The target was a YdhG-like domain-containing protein from Leptospira. The site was a surface made mostly of strands and loops, with aromatic and basic side chains, plus a stretch near the C-terminus.

Target sequence: MKSSTSNPKNGIEVFYSSITKTELEIVTKLKEILKPYTSLEEKISYSVLYYFQNSRVCFIWPASIKPGPKSGVQFGFCNGYLLNDPKQILERENRKQVYCITYHSVDDVNEFILIPFLQNAIEIDLTIYKPKK

The binder was a 70-residue helical minibinder, starting from this sequence: SEKELKEAKEFFLAVFEIEKRDFLMFLQMKLDRESSEEDKKKEFEKFFKEFLSEVKETEAYKEYIRLLNQ

Computed backbone of the complex, before any changes:
Amino acid sequence: MKSSTSNPKNGIEVFYSSITKTELEIVTKLKEILKPYTSLEEKISYSVLYYFQNSRVCFIWPASIKPGPKSGVQFGFCNGYLLNDPKQILERENRKQVYCITYHSVDDVNEFILIPFLQNAIEIDLTIYKPKK
Amino acid sequence: SEKELKEAKEFFLAVFEIEKRDFLMFLQMKLDRESSEEDKKKEFEKFFKEFLSEVKETEAYKEYIRLLNQ
């Protein structure tokens, strides 16, 4: 009986079926900003949307992916503590390494703030981790 | 060869440390958001299985296991 089954088991499909319209608008905008960075591979890990190079560089975590941020969509940098952030824009909370920006509407997404952090995060990953070949 | 096995082991251990670090950082974020100890246990068990799966999907793991089975 198909009525008792949802989408086929696929982390990407589950992720998108689980989020609200507002969260999707924010996720879509963030993905557009990430698109030019072709060295990053998009993957679902631990139900969260991650971007990989030599290691996990950043992630997108909507509140609807439970347990998650209380509201909005969290964009996190896995090695956030190494980023150049003199204006202290990144949200640290009690975390030692992962620093984030949380967006509550698509209008809050500012690529001119995000892109420098993203470029810095990509360079840090290249410096710390080396590919096998 | 013995040299290949040693190099594959070292590479796997380096990749494993990366996967472990990422899992622990994710786990900390997840568990800090749970209020119930029972829910923390459920989340840990679920994601620990996923951590093991992530490790086994790496090329470093596959190559090391392949050489061990020769």

All structures and outcomes here were computed predictions, and none was measured experimentally. Each candidate was made from the best design so far, called the template, and compared with it.

## Candidate 1: E50Q

E50Q scored about level with the starting design, which remained the template. Glu50, on the binder's second helix, had rested against target Tyr46 and hydrogen-bonded to its backbone. Glutamine kept the packing without the bond, suggesting that neither that bond nor the negative charge contributed much.

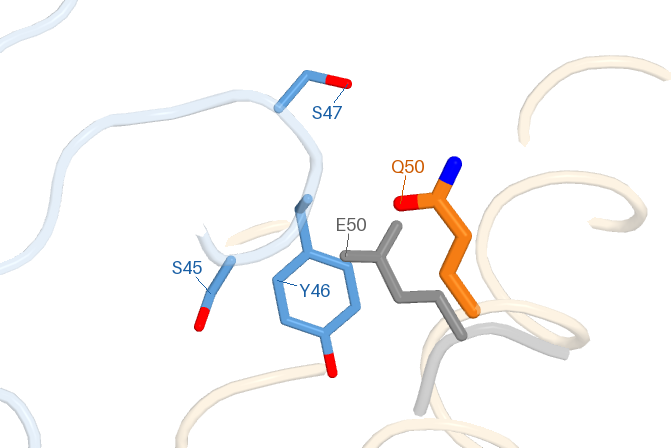
E50Q beside target Ser45, Tyr46 and Ser47, with the old side chain gray, the new one orange and target residues blue. Each close-up shows one of several predicted models, with close polar atoms joined by dashes; a bond that most other predictions lack is treated as absent in the text.

## Candidate 2: F26M

F26M gave a predicted gain and became the template. Phe26, on the binder's first helix, had contacted target Tyr46 and Trp61. Methionine retained those partners and also reached the target's strand residues Val48 and Tyr50. A flexible hydrophobic chain probably followed this surface more closely than a rigid ring could.

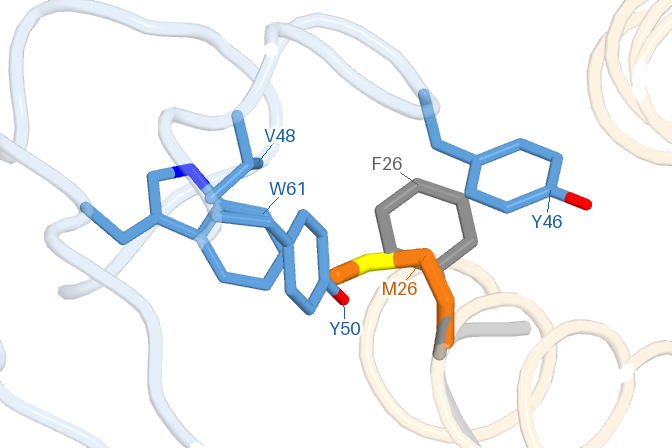
F26M among target Tyr46, Val48, Tyr50 and Trp61.

## Candidate 3: K30Q

The K30Q swap scored below the template and was dropped. From the first helix, binder Lys30 had lain against target Tyr46, Trp61 and Pro67 while hydrogen-bonding to the Tyr46 backbone. Glutamine touched only Pro67. Elsewhere, binder Arg33 gained a bond to the Pro67 backbone, and binder Glu54 lost its bond to target Ser45. Lysine's reach likely mattered, since its methylenes can cover an aromatic face while its amine bonds farther away.

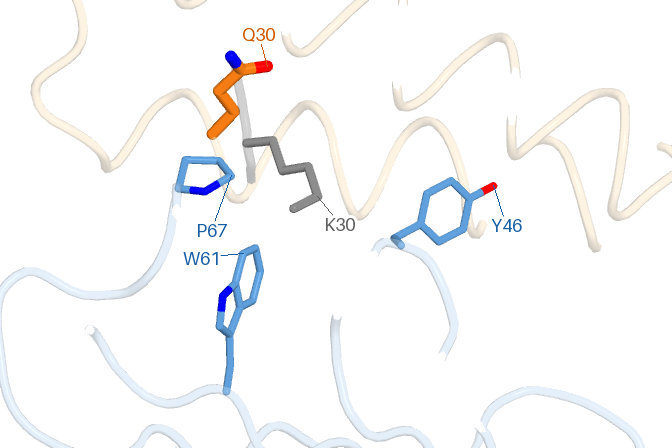
K30Q with target Tyr46, Trp61 and Pro67.

## Candidate 4: E10I, R33M, K49R

Together, E10I, R33M and K49R were expected to reduce affinity, so none was kept. Binder positions 10 and 49 had no consistent target contact before or after. Met33 preserved arginine's packing against target Trp61, Pro67, Gly68 and Pro69, but lost the hydrogen bonds to target Gln74 and the Gly68 backbone. The missing polar tip was a plausible cause, although the swap was not tested alone.

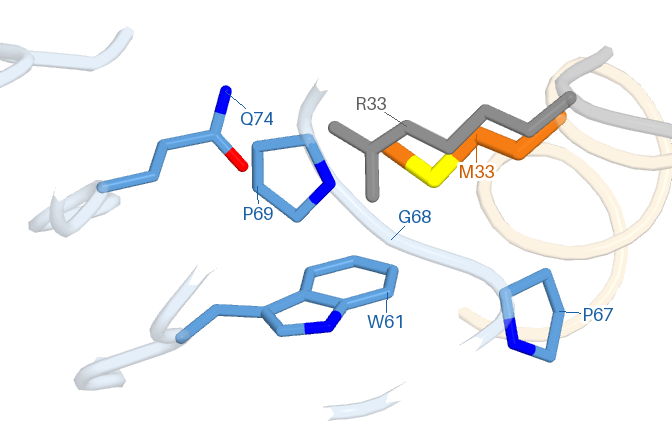
R33M against target Trp61, Pro67, Gly68, Pro69 and Gln74.

## Candidate 5: E57R

E57R made little predicted difference, and the template stood. Glu57, on the binder's second helix, had formed a salt bridge with target Lys43, whereas arginine found no lasting partner. Ion pairs exposed to water often contribute little, which may explain why this one was dispensable.

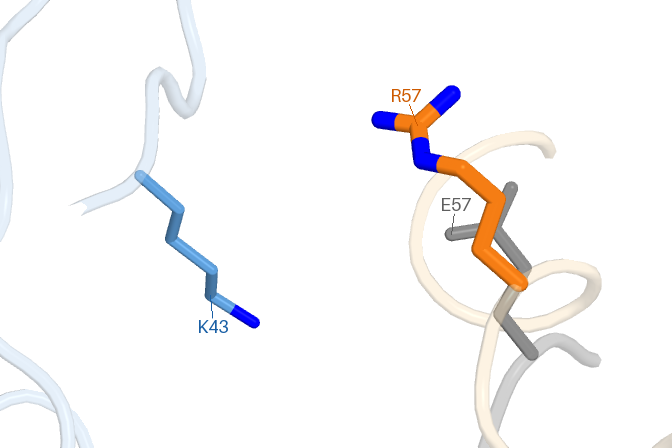
E57R and target Lys43.

## Candidate 6: E43Q

With E43Q, the candidate scored on a par with the template and was not adopted. Both side chains at this second-helix position leaned on target Pro67. The contact apparently depended more on shape, which glutamine preserved, than on charge.

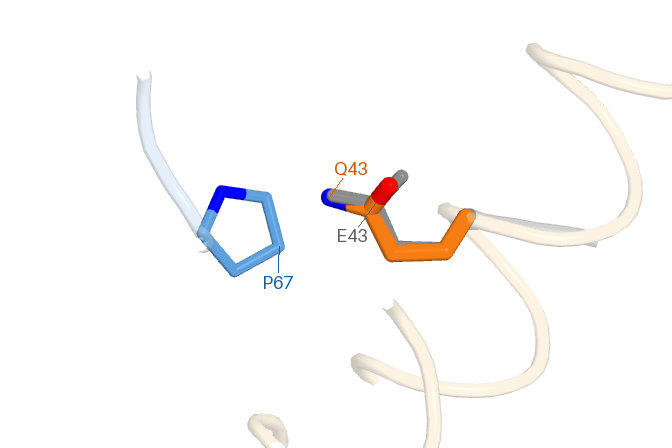
E43Q next to target Pro67.

## Candidate 7: A14H, K46I, F47M

A14H, K46I and F47M produced a large predicted gain, and all three entered the template. On the binder's first helix, Ala14 had made no steady contact, but histidine reached target Tyr129 and Lys130 and hydrogen-bonded to the Lys130 backbone. On the second helix, Ile46 gave up lysine's glancing contact with target Ser47, and Met47 took over phenylalanine's packing against target Tyr46.

Elsewhere, binder Met26 reached target Phe59, and binder Arg21 and Arg33 gained bonds to the backbones of target Arg56 and Pro67, respectively. Binder Glu54 lost its bond to target Ser45. Histidine's ability to pack and bond at once offered an attractive explanation, but the credit belonged to the set.

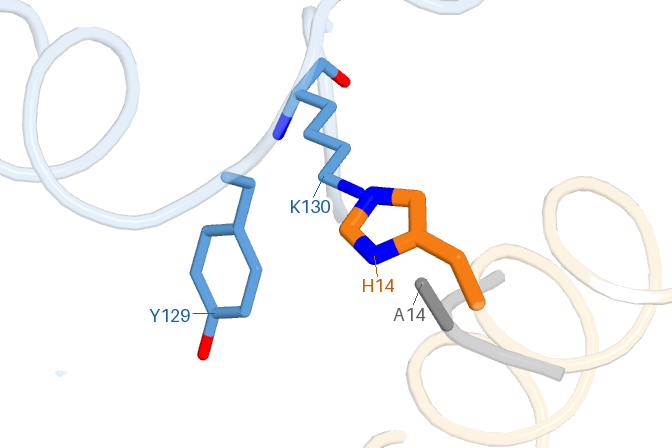
A14H with target Tyr129 and Lys130.

## Candidate 8: M25S

M25S scored above the template and replaced it. Met25, on the binder's first helix, had packed against target Cys78 and Val98, while serine only grazed target Gln97 and Val98.

That thinner contact did not explain the gain, but the interface also shifted. Binder Phe11 met target Tyr129, and binder His14 added bonds to the backbones of target Ile128 and Tyr129. Meanwhile, binder Ile18 left target Ser55, and binder Arg21 lost bonds to target Arg56 and Asn79. The smaller side chain may have let the helix settle toward the target's C-terminal stretch.

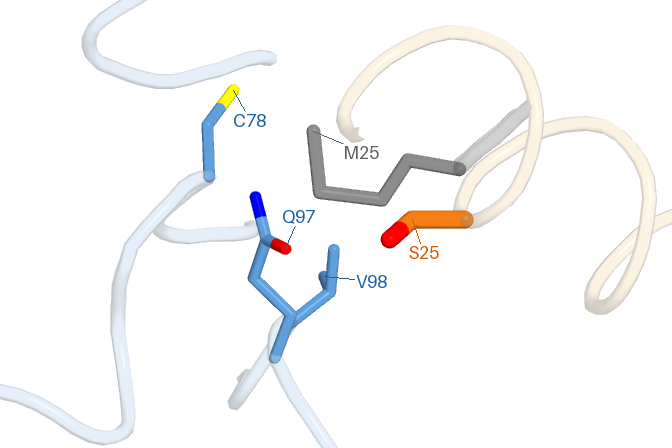
M25S near target Cys78, Gln97 and Val98.

## Candidate 9: E54D

Predicted affinity hardly moved with E54D, so the template kept glutamate. The shorter acid on the second helix retained the salt bridge to target Arg56 but lost the hydrogen bond to target Ser45. Binder Asp22 also paired with Arg56, while binder Phe51 came away from target Tyr46. Either acid seemed adequate here.

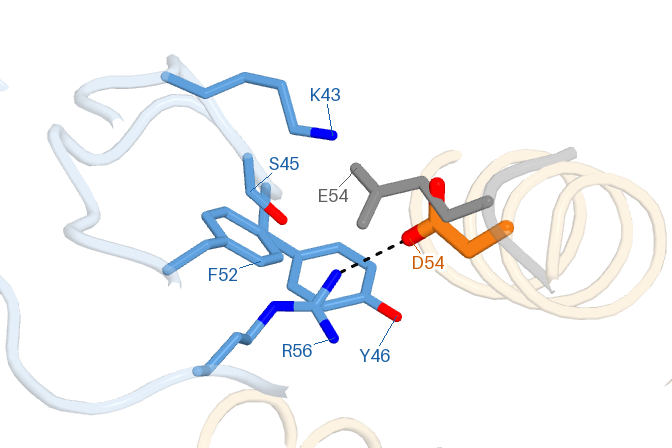
E54D with target Lys43, Ser45, Tyr46, Phe52 and Arg56.

## Candidate 10: M29S, D32Q, R33Q

The combination of M29S, D32Q and R33Q scored far below the template and was discarded. On the binder's first helix, Met29 had sat against target Phe59, Trp61, Arg95 and Val98. Binder Arg33 had covered target Trp61 and the Pro67 loop and bonded to target Gln74, whereas binder Asp32 had merely brushed target Asn94.

The variant could not be placed reliably on the target, leaving its contacts unknown. Shortening residues 29 and 33 together probably removed too much packing, though the individual effects were not separable.

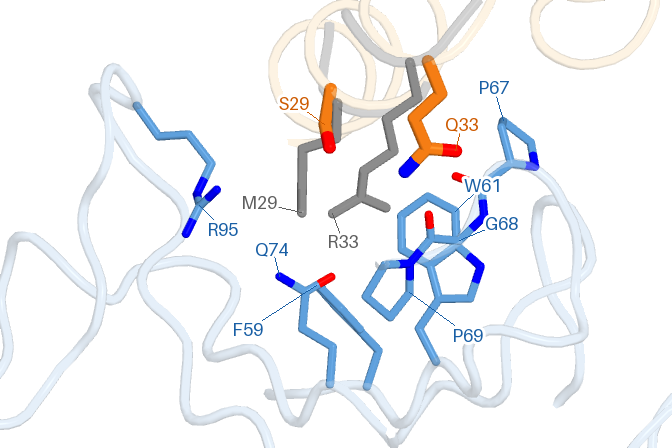
R33Q and M29S laid onto the earlier design's pose, with target Phe59, Trp61, Pro67, Gln74 and Arg95 among the residues drawn.

## Candidate 11: E50W

E50W brought neither a predicted gain nor a loss and was set aside. Tryptophan spread over target Ile44, Ser45, Tyr46 and Ser47, but lacked glutamate's bond to the Tyr46 backbone. Packing rearranged around binder Phe11, His14 and Ile18, with Phe11 leaving target Tyr129, and His14 lost its bonds to the backbones of target Ile128 and Tyr129. The broader footprint either added little or was offset by those changes.

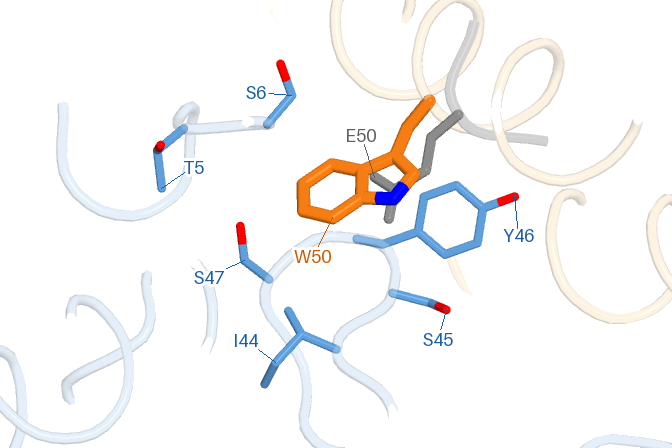
E50W with target Thr5, Ser6 and Ile44 through Ser47.

## Candidate 12: E50Q

On the updated template, E50Q again scored about level and was not retained. This time glutamine preserved the packing and backbone hydrogen bond at target Tyr46, and also touched target Ser45. The similar results with and without that bond suggested it was optional.

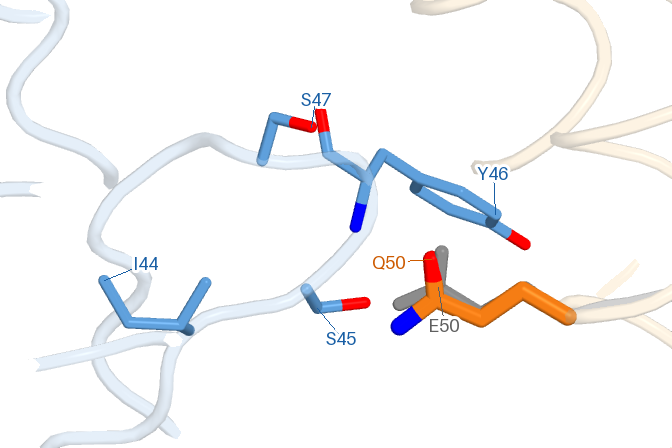
E50Q alongside target Ile44, Ser45, Tyr46 and Ser47.

## Candidate 13: M26R

M26R was expected to reduce affinity sharply, and the template kept methionine. Binder Met26 had nestled among target Tyr46, Val48, Tyr50, Phe59 and Trp61. With arginine, no dependable binding arrangement emerged. Burying a charge in this largely aromatic patch was the likely problem, since both nonpolar residues tried here had been accommodated.

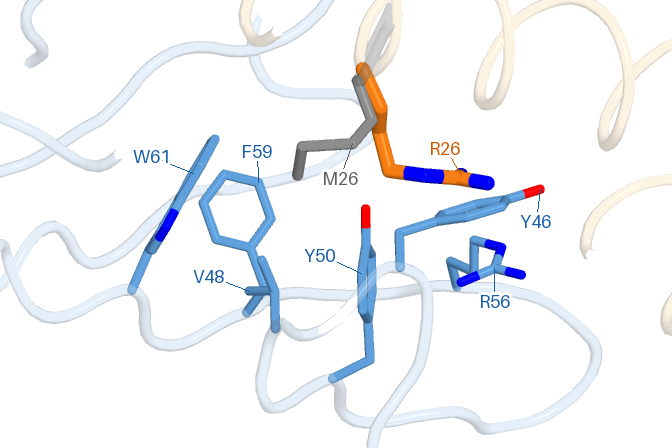
M26R laid onto the earlier design's pose, among target Tyr46, Val48, Tyr50, Arg56, Phe59 and Trp61.

## Candidate 14: M29W

M29W caused a large predicted loss and was rejected. Tryptophan kept methionine's contacts with target Phe59, Trp61, Arg95 and Val98 and added target Gln74 and Cys100. Binder Gln28 and Asp32 also engaged Arg95, and binder Asp22 formed a salt bridge with target Arg56.

Farther along the helix, however, binder His14 lost its backbone bonds to target Tyr129 and Lys130 and its packing with target Pro131. The bulky ring may have displaced the helix, but the contacts alone did not explain so large a loss.

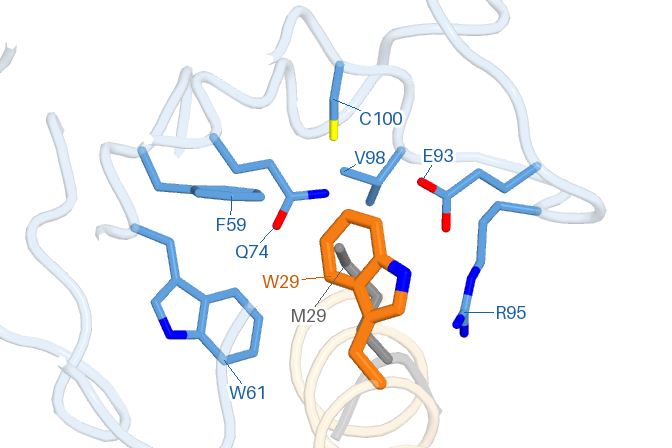
M29W surrounded by target Phe59, Trp61, Gln74, Glu93, Arg95, Val98 and Cys100.

## Candidate 15: F23M, D32S, E50Q

F23M, D32S and E50Q left predicted affinity essentially unchanged, and the template stayed. Binder Met23 and Gln50 maintained their predecessors' interactions with target Tyr46, while Ser32 gave up a marginal contact with target Asn94. Binder His14 lost the same contacts as in the M29W candidate, so their loss was unlikely to be the whole explanation there.

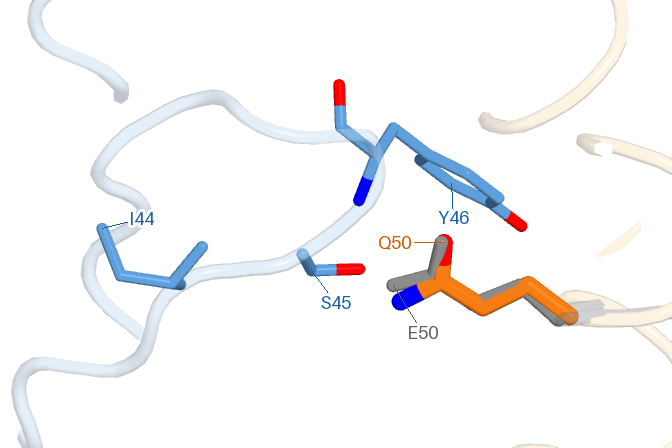
E50Q beside target Ile44, Ser45 and Tyr46.

## Candidate 16: I18E, E50N, F51W

Combining I18E, E50N and F51W led to a predicted loss, and none was carried forward. Binder Glu18 still touched target Tyr129, and binder Asn50 and Trp51 still touched target Tyr46, although Asn50 lacked the backbone bond. Binder Phe11 left Tyr129, and binder His14 lost its bonds to target Ile128 and Tyr129, but E50W had shed those without a net penalty. A charge replacing isoleucine against an aromatic ring, or extra bulk at position 51, could have been responsible.

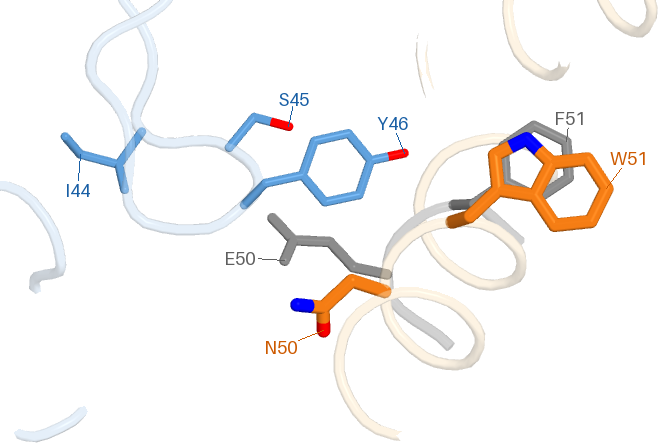
E50N and F51W with target Ile44, Ser45 and Tyr46.

## Candidate 17: F23V

The F23V candidate scored much like the template and did not replace it. Valine on the first helix still reached target Tyr46, though binder Phe51 no longer did. Along with the earlier methionine variant, this suggested that position 23 did not require an aromatic ring.

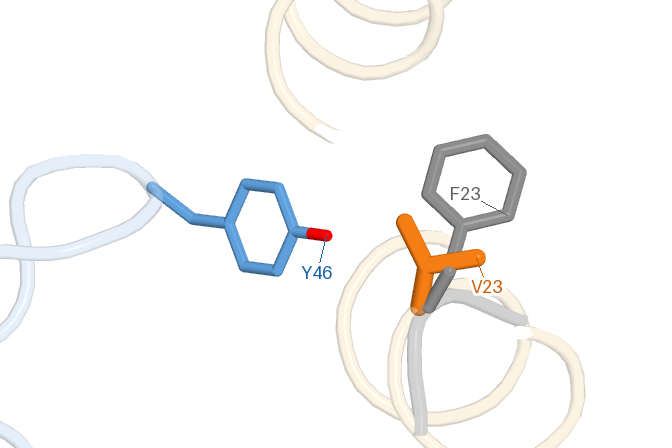
F23V next to target Tyr46.

## Candidate 18: E19Y, R21Q, D22E

E19Y, R21Q and D22E were expected to leave affinity about the same and were not kept. On the binder's first helix, Tyr19 traded a salt bridge with target Arg56 for packing against target Ser55 and a bond to the backbone of target Asn54. Binder Gln21 only skimmed target Gln97, where arginine had packed.

Binder Glu22 lost aspartate's bond to Gln97, but hydrogen-bonded to Ser55 and the Arg56 backbone and formed its own salt bridge with Arg56. Some nearby contacts also shifted. One acid may simply have taken over from another.

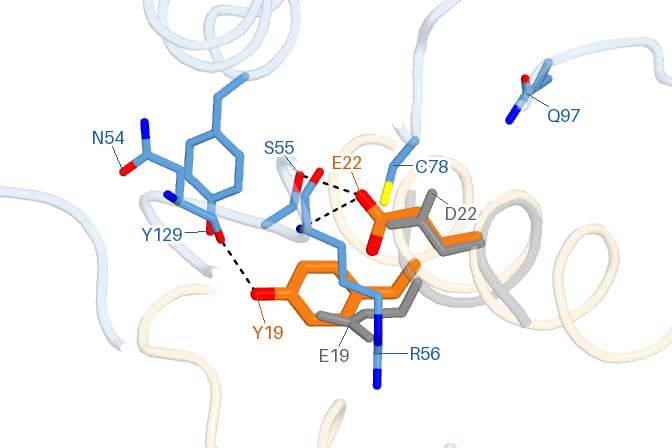
D22E and E19Y with target Asn54, Ser55, Arg56, Cys78, Gln97 and Tyr129.

## The final design and what the predictions favored

The best design was candidate 8, which carried A14H, M25S, F26M, K46I and F47M. It scored far above the start, and its interface was predicted with confidence.

Final sequence: SEKELKEAKEFFLHVFEIEKRDFLSMLQMKLDRESSEEDKKKEFEIMFKEFLSEVKETEAYKEYIRLLNQ

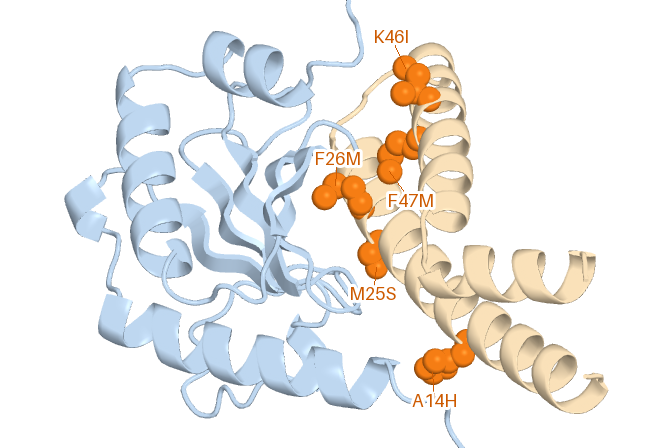
The final complex, with the target pale blue, the binder pale orange and side chains that differ from the start shown as orange spheres.

The predictions favored flexible hydrophobic side chains against the target's aromatic patch around Phe59 and Trp61. Methionine suited binder positions 26 and 29 best among the residues tried. Beside them, the preference was for long basic residues, Lys30 and probably Arg33, which combined packing against target Trp61 and Pro67 with hydrogen bonds.

A small serine was preferred to methionine at binder position 25. Binder His14, which arrived together with Ile46 and Met47, engaged the backbone of target Ile128 through Lys130, while nonpolar binder residues 11, 15 and 18 covered target Tyr129. The best design also placed acids near target Arg56 and hydrophobic residues around target Tyr46, with some freedom in their identity. Binder positions 23, 43, 50, 54 and 57 each tolerated a single swap without a predicted gain.

The changes to avoid, according to the predictions, were arginine at binder position 26, a bulky ring at 29 and glutamine at 30. Combinations that removed Arg33 or put an acid at position 18 were also disfavored.